Scientist: The target is a peptidylprolyl isomerase from Guillardia theta, possibly one domain of it. A nanobody is modelled against a pocket lined with aromatic residues and rimmed by loops.

Target sequence: MVVEDMKVGEGKTAESQDTVTMKYVGRLEDGTQFDASSRFKFTIDAGEVIKGWDRGVKGMKKGGKRKLTIPPKLGYGKRGSPPEIPPNSTLIFEVELLSIS

Starting nanobody: EVQLQASGGGFVQPGGSLRLSCAASGSISSLKFVGWFRQAPGKEREFVSAIRGSGSDTSYYADSVKGRFTISRDNSKNTVYLQMNSLRAEDTATYYCAPLKSSPGRPGSYYWGQGTQVTVSS

A model of the two together, with the target as the first chain:
């Protein structure tokens, strides 16, 4: 899994069990966008999101932006996530941490 | 939470047609997608088709049903339909509809309900 800081945020660091609000765009390796959200809330390490998100969002600070390159093992694996994510997909997310709790 | 109930199954001859309905307990426009899945005895549940809950009528099909099945929605009735044409023995299964979650959520916590049986005689 590749984690690239595009912008480092400020203040509190997102940690395990924090509830965070995110902005994101998700793309397949070929550039096809499969999803985006201007506000998405989840709790880190609570089993709500794919493993690559739990790992990749942890350590972000408010206002930070990351590019996450998530291999299938840490995404949706061999099954994918129909309809938009085929089997064995590498996922590219650009994420921004909007707030913590 | 929106619950979905599949109905309209039945017995049909090969080459025949059947229309399934997926009725929602609330507004389907609040869902990103409504999807159809099917499960034959002894097989894993497989994706059949999906349609956006609101906005454009963007629709998806498994390769095995492309050109034979058509998904549609009627938001005024909170219902999604699956028109199944040119049915084959291999289409025999219990059909389920479910709300499909956005990424990055984990798949698989769908409430599947009872499903509706489709039987195509060989």
């Amino acid at each position: 899994m590749v984690v690239e800081d595009m912008k480092v945020g400020e203040g509190k660091t997102a940690e395990s069990q924090d509830t965070v609000t995110m902005k994101y765009v998700g793309r397949l390796e070929d550039g096809t966008q499969f999803d985006a959200s201007s506000r998405f809330k989840f709790t880190i390490d609570a089993g709500e999101v794919i493993k690559g998100w739990d790992r990749g969002v942890k350590g972000m600070k408010k206002g930070g932006k990351r590019k996450l390159t998530i291999p299938p093992k840490l995404g949706y694996g061999k099954r994918g996530s129909p309809p938009e994510i085929p089997p064995n997909s590498t996922l590219i997310f650009e994420v921004e941490l909007l707030s913590i709790s | 939470e929106v619950q979905l109930q599949a109905s309209g199954g039945g017995f049909v001859q090969p080459g025949g047609s059947l229309r399934l309905s997926c009725a929602a307990s609330g507004s389907i426009s609040s869902l990103k997608f409504v999807g159809w899945f099917r499960q034959a005895p002894g097989k894993e549940r497989e994706f059949v088709s999906a349609i956006r809950g609101s906005g454009s009528d963007t629709s998806y099909y498994a390769d095995s049903v492309k050109g034979r099945f058509t998904i549609s929605r009627d938001n005024s009735k909170n219902t999604v339909y699956l028109q199944m044409n040119s049915l084959r023995a291999e289409d025999t299964a219990t059909y389920y509809c479910a709300p499909l979650k956005s990424s990055p959520g984990r798949p698989g916590s769908y409430y599947w309900g009872q499903g509706t049986q489709v039987t195509v005689s060989s």

Numbering is sequential along each chain, not by an antibody scheme. How do they meet?

Colleague: The binder's CDR3 loop reaches in among target Y24, F40, W53 and Y76, while its CDR1 and framework rest against target P82, P83 and E84. All structures and binding changes here are computed predictions, not laboratory measurements.

Scientist: Mutations are always in the binder, and each step is compared with the working design, the best so far. Framework-adjacent A50, in CDR2, lies against target P83, and in CDR3, L100 grazes target P82 and P83 while G105's backbone hydrogen-bonds to target Y76. True or false: A50K/L100V/G105K would cost binding.

Colleague: True, a large loss is predicted, with no reliable pose. Two long, charged lysines may be hard to fit against these rings.

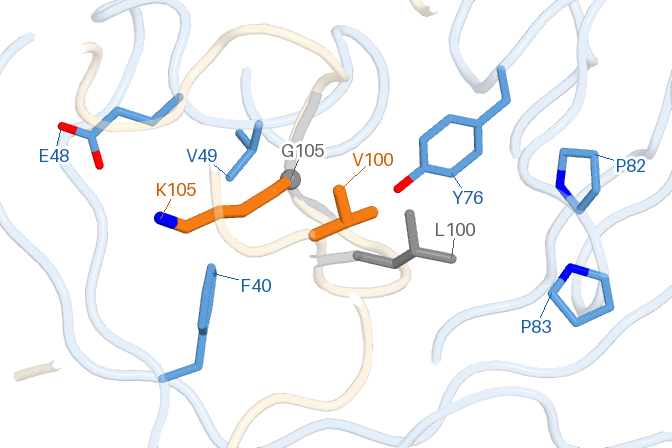
G105K and L100V near target F40, Y76, P82 and P83, with old side chains gray, new ones orange and target residues blue. In every panel, a dashed line is a polar contact in that particular model; the text follows the consensus of the predictions, so the two can differ.

Scientist: K32, in CDR1, forms salt bridges with target D35 and E84. Does K32D/L100M undermine the working design?

Colleague: No, it keeps pace in the prediction. D32 has no lasting contact, while M100 settles against target P82. Either the salt bridges are dispensable or the methionine compensates. We keep the starting design.

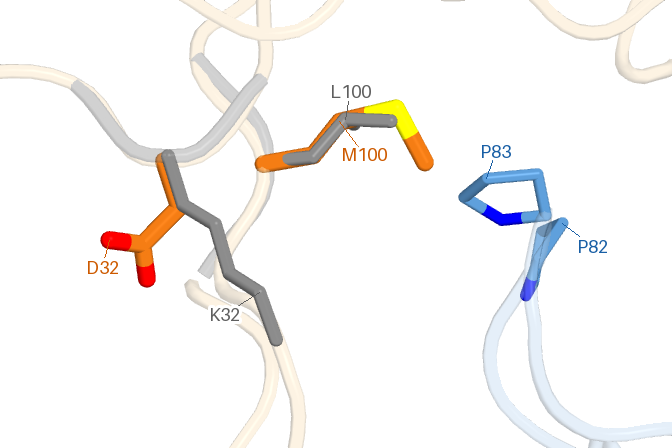
K32D and L100M near target P82 and P83, with the old binder laid onto the new pose.

Scientist: In CDR3, S103 hydrogen-bonds to target Y24 and D35, P104 sits among target Y24, F40, V49 and W53, and R106 lies along target G47 to V49. Briefly: S103G/P104V/R106I and binding?

Colleague: It impairs predicted binding, and the pose becomes uncertain. Losing proline's rigid ring from the pocket is a plausible cause, though three residues change together.

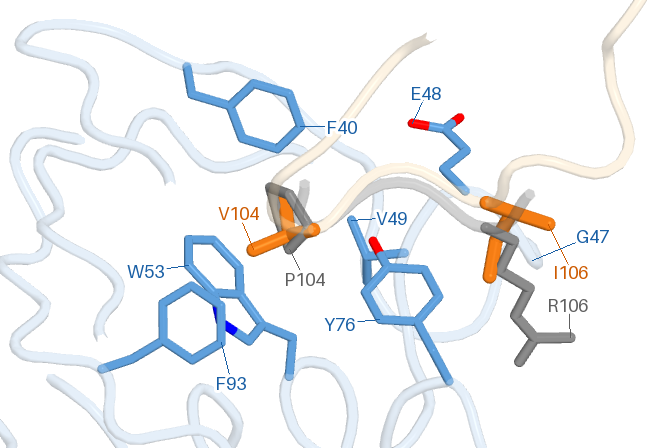
P104V and R106I near target F40, V49, W53 and Y76.

Scientist: R52, in CDR2, has no consistent contact. Is the effect of R52K/L100N/P104Y on affinity positive, negative or null?

Colleague: Negative in the model, with no dependable placement. Tyrosine may be too large for the space the proline fills.

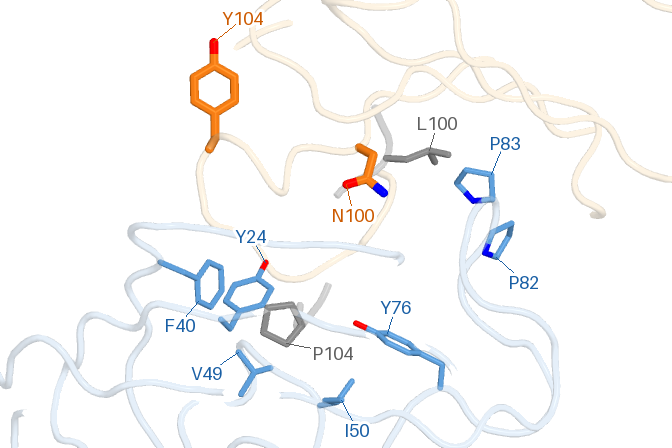
P104Y and L100N near target Y24, F40, Y76 and P82, with the variant laid onto the earlier pose.

Scientist: F33, in CDR1, rests on target P83 and E84. Does F33L/G105P bring stronger binding?

Colleague: No, binding is expected to weaken, and the model cannot settle on a pose. Leucine removes an aromatic face from beside target P83, and a second consecutive proline restricts CDR3. Either could matter.

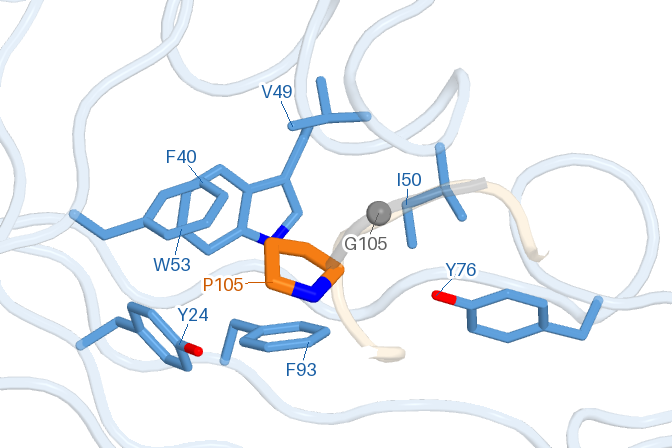
G105P near target F40, V49, W53 and Y76.

Scientist: Help me understand how S103G/G105S/R106I, around the pocket proline, affects recognition.

Colleague: Predicted recognition looks essentially the same, so it is not adopted. The backbone hydrogen bonds to target Y24, D35, E48 and Y76 survive, and I106 lies along target G47 to I50. S103G and R106I also appeared with P104V, which points to the proline's removal as the trouble there.

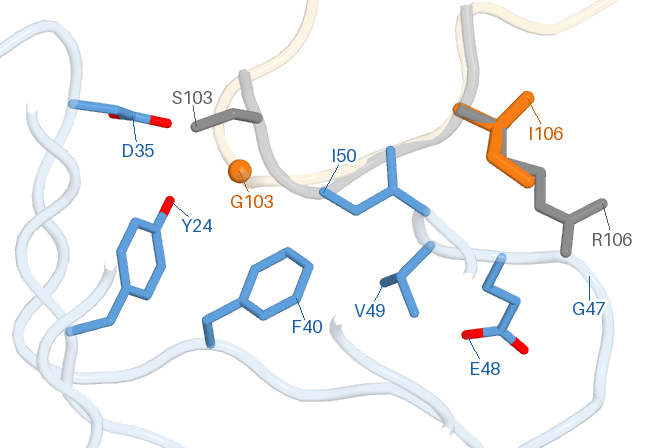
R106I and S103G near target Y24, D35, E48, V49 and I50.

Scientist: True or false: F33R/S103D/P104I, changing the target P83 contact and two pocket residues, would cost binding.

Colleague: True, predicted binding falls sharply and no trustworthy pose emerges. The proline is gone again, and an aspartate near target D35 could add repulsion.

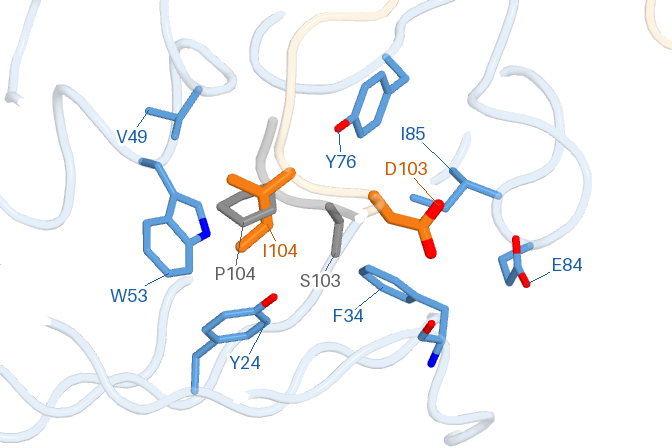
P104I and S103D near target Y24, F34, W53, Y76 and E84.

Scientist: S103 also touches target F34 and Y76. Does S103L/G105A undermine the working design?

Colleague: No, it holds level in the model. L103 extends to target E84 and I85, and A105 keeps the backbone bond to target Y76. The extra contact brings no net gain, so the starting design stays.

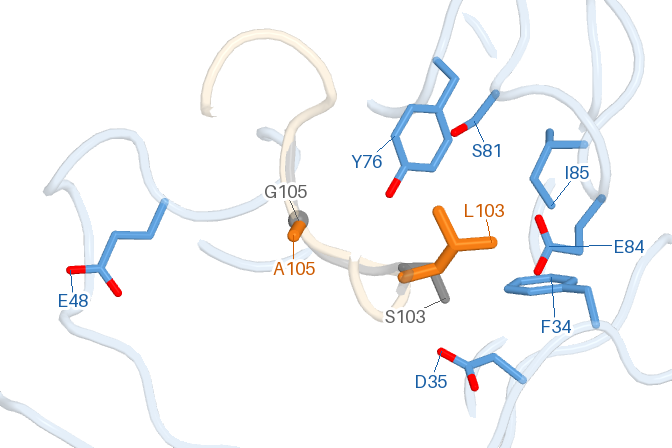
S103L and G105A near target F34, D35, Y76, E84 and I85.

Scientist: S102, in CDR3, only brushes target Y24 and D35. Briefly: K32H/S102L and binding?

Colleague: It greatly impairs predicted binding, leaving the pose unresolved. Since K32 could be replaced earlier, I suspect leucine crowds the polar spot beside target D35, though histidine may contribute.

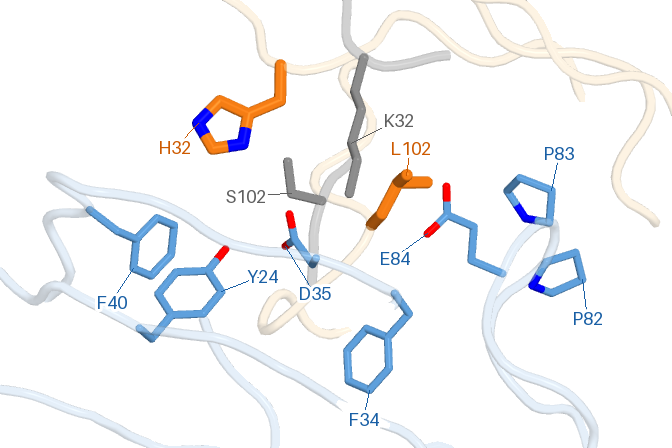
S102L and K32H near target Y24, F34, D35 and E84.

Scientist: Back to the two residues flanking P104. Is the effect of S103A/G105V positive, negative or null?

Colleague: Positive for predicted affinity, and this becomes the working design. A103 still touches target F34 and Y76, V105 adds contact with target F40, and binder S102 now hydrogen-bonds to target D35. Modest nonpolar side chains probably suit these aromatic walls, but neither mutation is isolated.

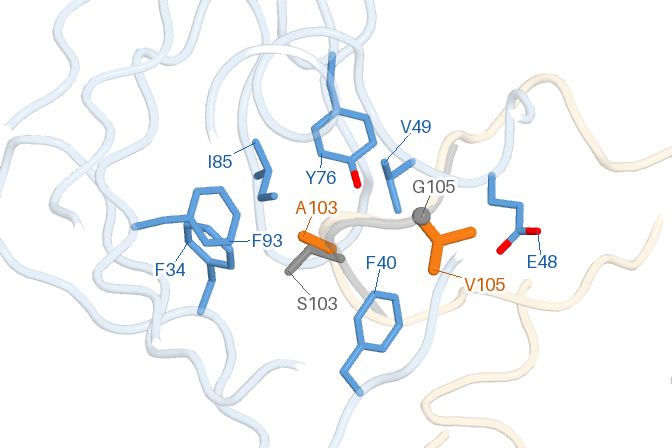
S103A and G105V near target F34, F40, Y76 and I85.

Scientist: With S102 bonded to target D35, and A50 and L100 by the target's prolines, does A50V/L100V/S102R bring stronger binding?

Colleague: No, computed binding weakens. R102 reaches target A36, S37 and F40 but gives up the D35 bond, and binder F37 loses target P82. The new contacts apparently do not make up for the old.

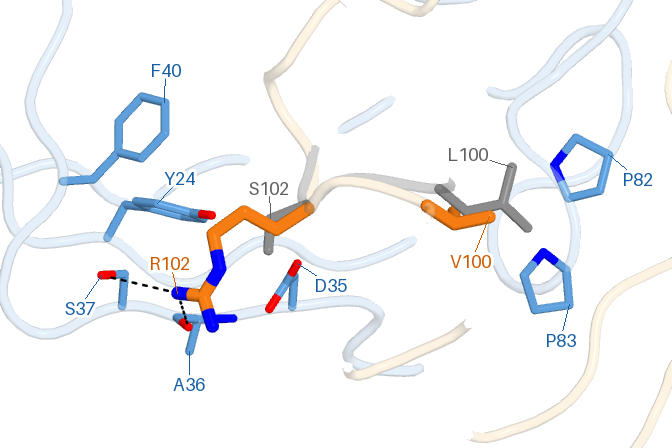
S102R and L100V near target D35, A36, S37, F40 and P82.

Scientist: A103 and V105 line the pocket, and R106 now has a salt bridge to target D54. What does A103R/V105G/R106G do to recognition?

Colleague: Recognition suffers badly in the prediction. R103 pairs with target E84 and bonds to S81 and P82, but the glycines surrender side-chain contact with target F40, V49 and D54. They may also loosen the loop.

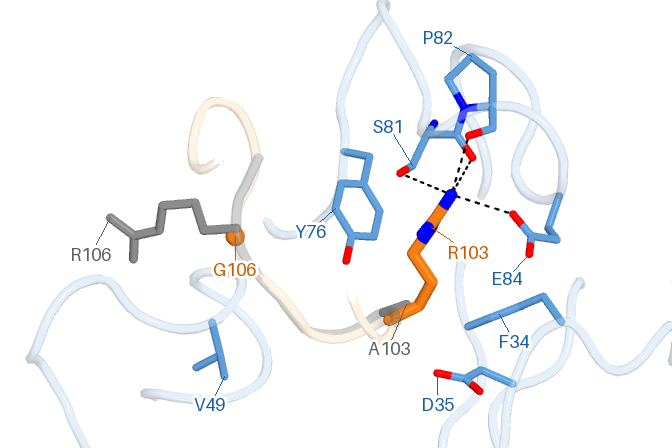
A103R and R106G near target F34, D35, V49, S81 and E84.

Scientist: True or false: S102I/A103P, at the residues touching target D35 and F34, would cost binding.

Colleague: True, the model predicts a loss. P103 keeps alanine's contacts and adds target I85, but I102 cannot offer a side-chain hydrogen bond to target D35, which is the likelier cost.

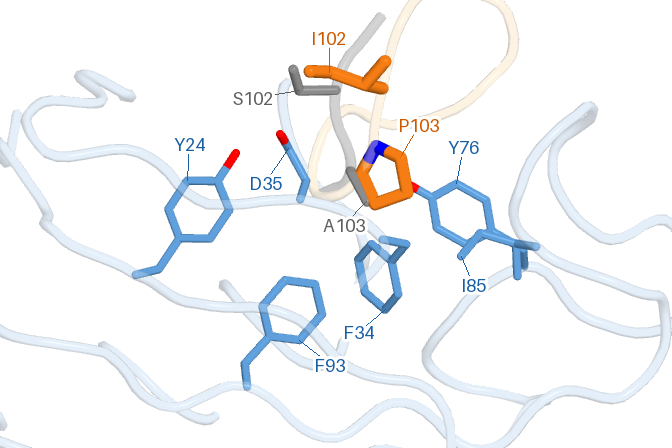
A103P and S102I near target Y24, F34, D35, Y76 and I85.

Scientist: At the same pair, does S102K/A103F undermine the working design?

Colleague: Yes, severely, by prediction. K102 forms a salt bridge with target D35 and F103 touches a broad patch, yet binder F37 again loses target P82. The bulk may shift how the nanobody sits.

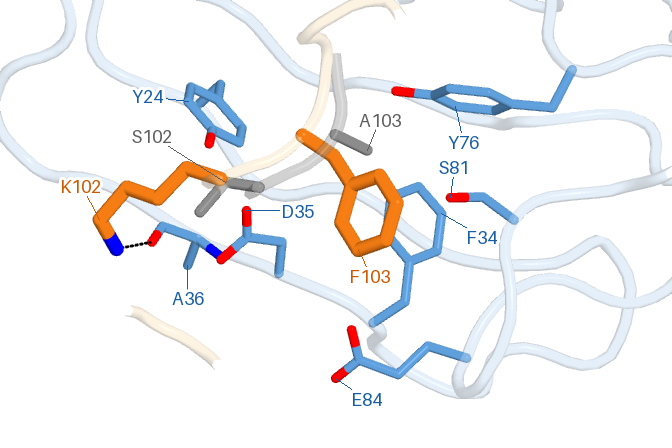
A103F and S102K near target F34, D35, A36, Y76 and E84.

Scientist: F33 rests on target P83 and E84, and V105 on target F40. Briefly: F33W/V105A and binding?

Colleague: No appreciable predicted effect, so the working design stands. W33 keeps the contacts and adds a hydrogen bond to target E84, while A105 loses target F40. The two may cancel, or both may be minor.

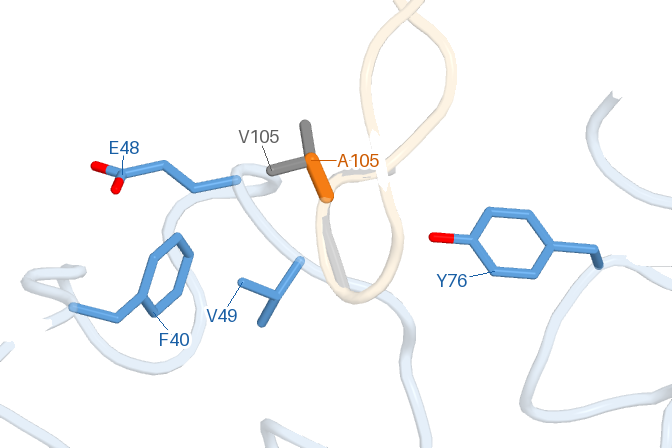
V105A near target F40, E48, V49 and Y76.

Scientist: A103's backbone bonds to target Y24, and R106 reaches target D54. Is A103L/R106F positive, negative or null?

Colleague: Strongly negative for modelled affinity. Both of those interactions disappear, as does the bond from binder S102 to target D35. Leucine was tolerated alongside A105, so the cause may be F106, or leucine combined with V105.

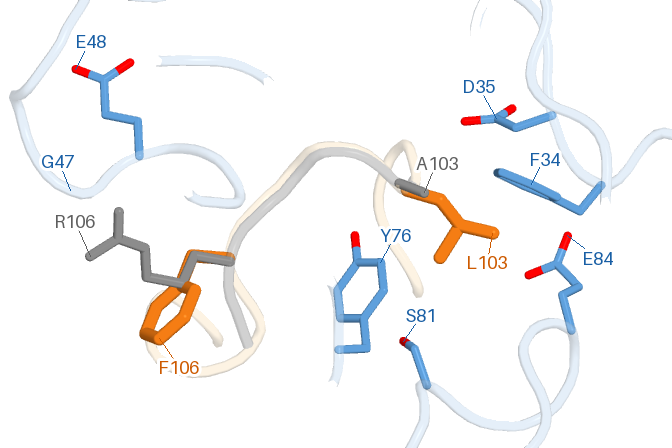
A103L and R106F near target F34, D35, E48 and E84.

Scientist: Further along CDR3, P107 touches target Y76 and S109 has no stable partner. Does R106I/P107Q/S109W bring stronger binding?

Colleague: Yes, stronger binding is predicted, and all three are carried forward. I106 keeps the backbone bond to target E48 and nestles against V49 and I50, while Q107 hydrogen-bonds to target S81. W109 finds no lasting contact. Isoleucine seems to suit that nonpolar edge, though its earlier appearances brought no gain, so the credit stays with the set.

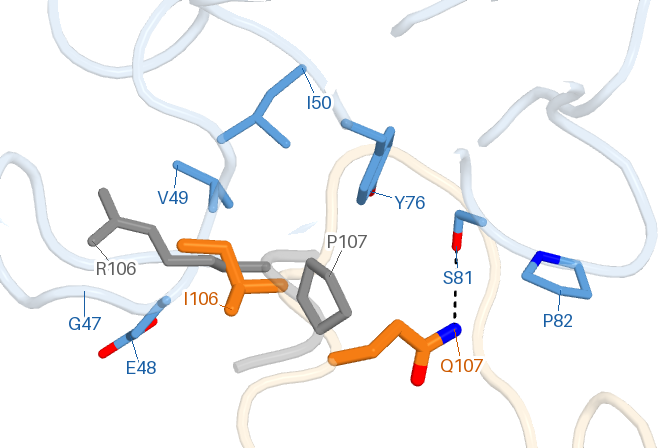
R106I and P107Q near target E48, V49, I50, Y76 and S81.

Scientist: A50 and L100 now both touch target P83, and V105 touches target F40. How does A50V/L100I/V105I affect recognition?

Colleague: Predicted recognition suffers. V50 and I105 keep their partners, but I100 and binder F47 both come away from target P83, and binder S102 loses target E84. Added branching may disturb the fit around the target's prolines.

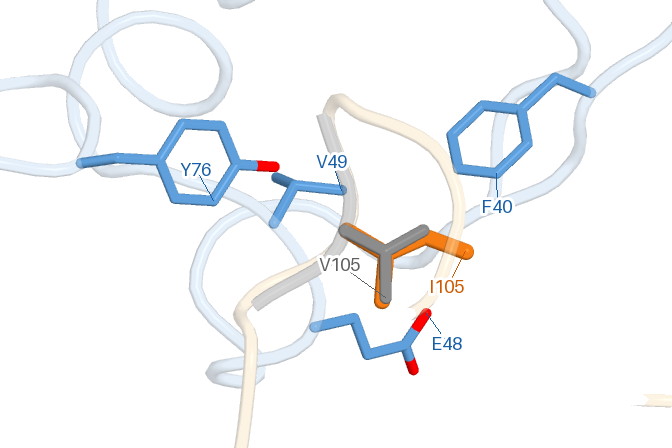
V105I near target F40, E48, V49 and Y76.

Scientist: S30 in CDR1 and G108 in CDR3 make no regular contact, and K101 just skims target S81 and P82. True or false: S30I/K101Y/G108E would cost binding.

Colleague: False, it gains predicted binding and is kept. None of the new residues holds a contact, although binder K32 regains its salt bridge to target E84 and A103 its backbone bond to target D35. The contacts do not really explain the gain; an effect on loop shape is possible.

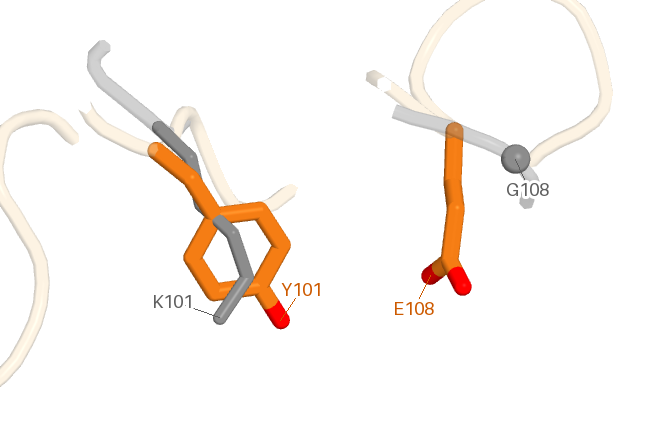
K101Y and G108E, with no target residue close enough to be drawn.

Scientist: Which design comes out best overall?

Colleague: That one, carrying S30I/K101Y/S103A/G105V/R106I/P107Q/G108E/S109W. It is predicted to bind far better than the start, with a confidently modelled interface in which binder W109, Y110 and Y111 also rest against target R79.

Final nanobody: EVQLQASGGGFVQPGGSLRLSCAASGSISILKFVGWFRQAPGKEREFVSAIRGSGSDTSYYADSVKGRFTISRDNSKNTVYLQMNSLRAEDTATYYCAPLYSAPVIQEWYYWGQGTQVTVSS

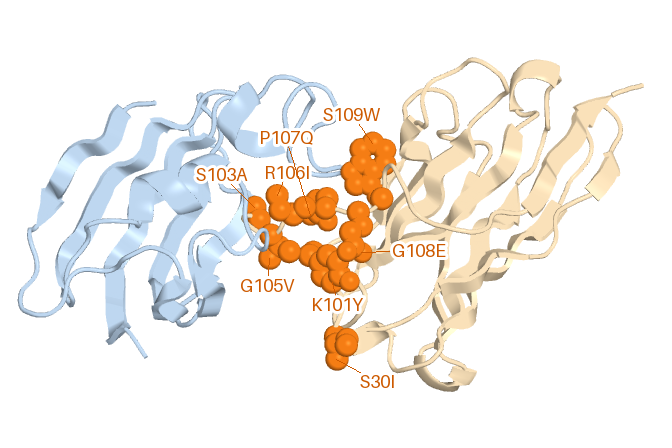
The whole final complex, with the target pale blue, the binder pale orange and side chains that differ from the start as orange spheres.

Scientist: So what does this target want from a binder?

Colleague: The predictions favor a proline at binder position 104, seated in the aromatic pocket, with the surrounding backbone bonded to target Y24, E48, I50 and Y76. Around it they favor a small, polar S102 beside target D35, compact nonpolar A103 and V105, isoleucine at 106 along target V49 and I50, and Q107 reaching target S81. A second patch cradles target P82 and P83 with the binder's aromatic F33, F37, F47 and Y60 and its small A50. Binder K32 pairs with target D35 and E84, but looks replaceable.

Because mutations always came in groups, the cautions are inferences. The predictions disfavor replacing P104, enlarging S102 or A50, and putting charged or aromatic residues at 103. Extra contacts alone do not make a better design: several large side chains reach more of the target while predicted binding falls.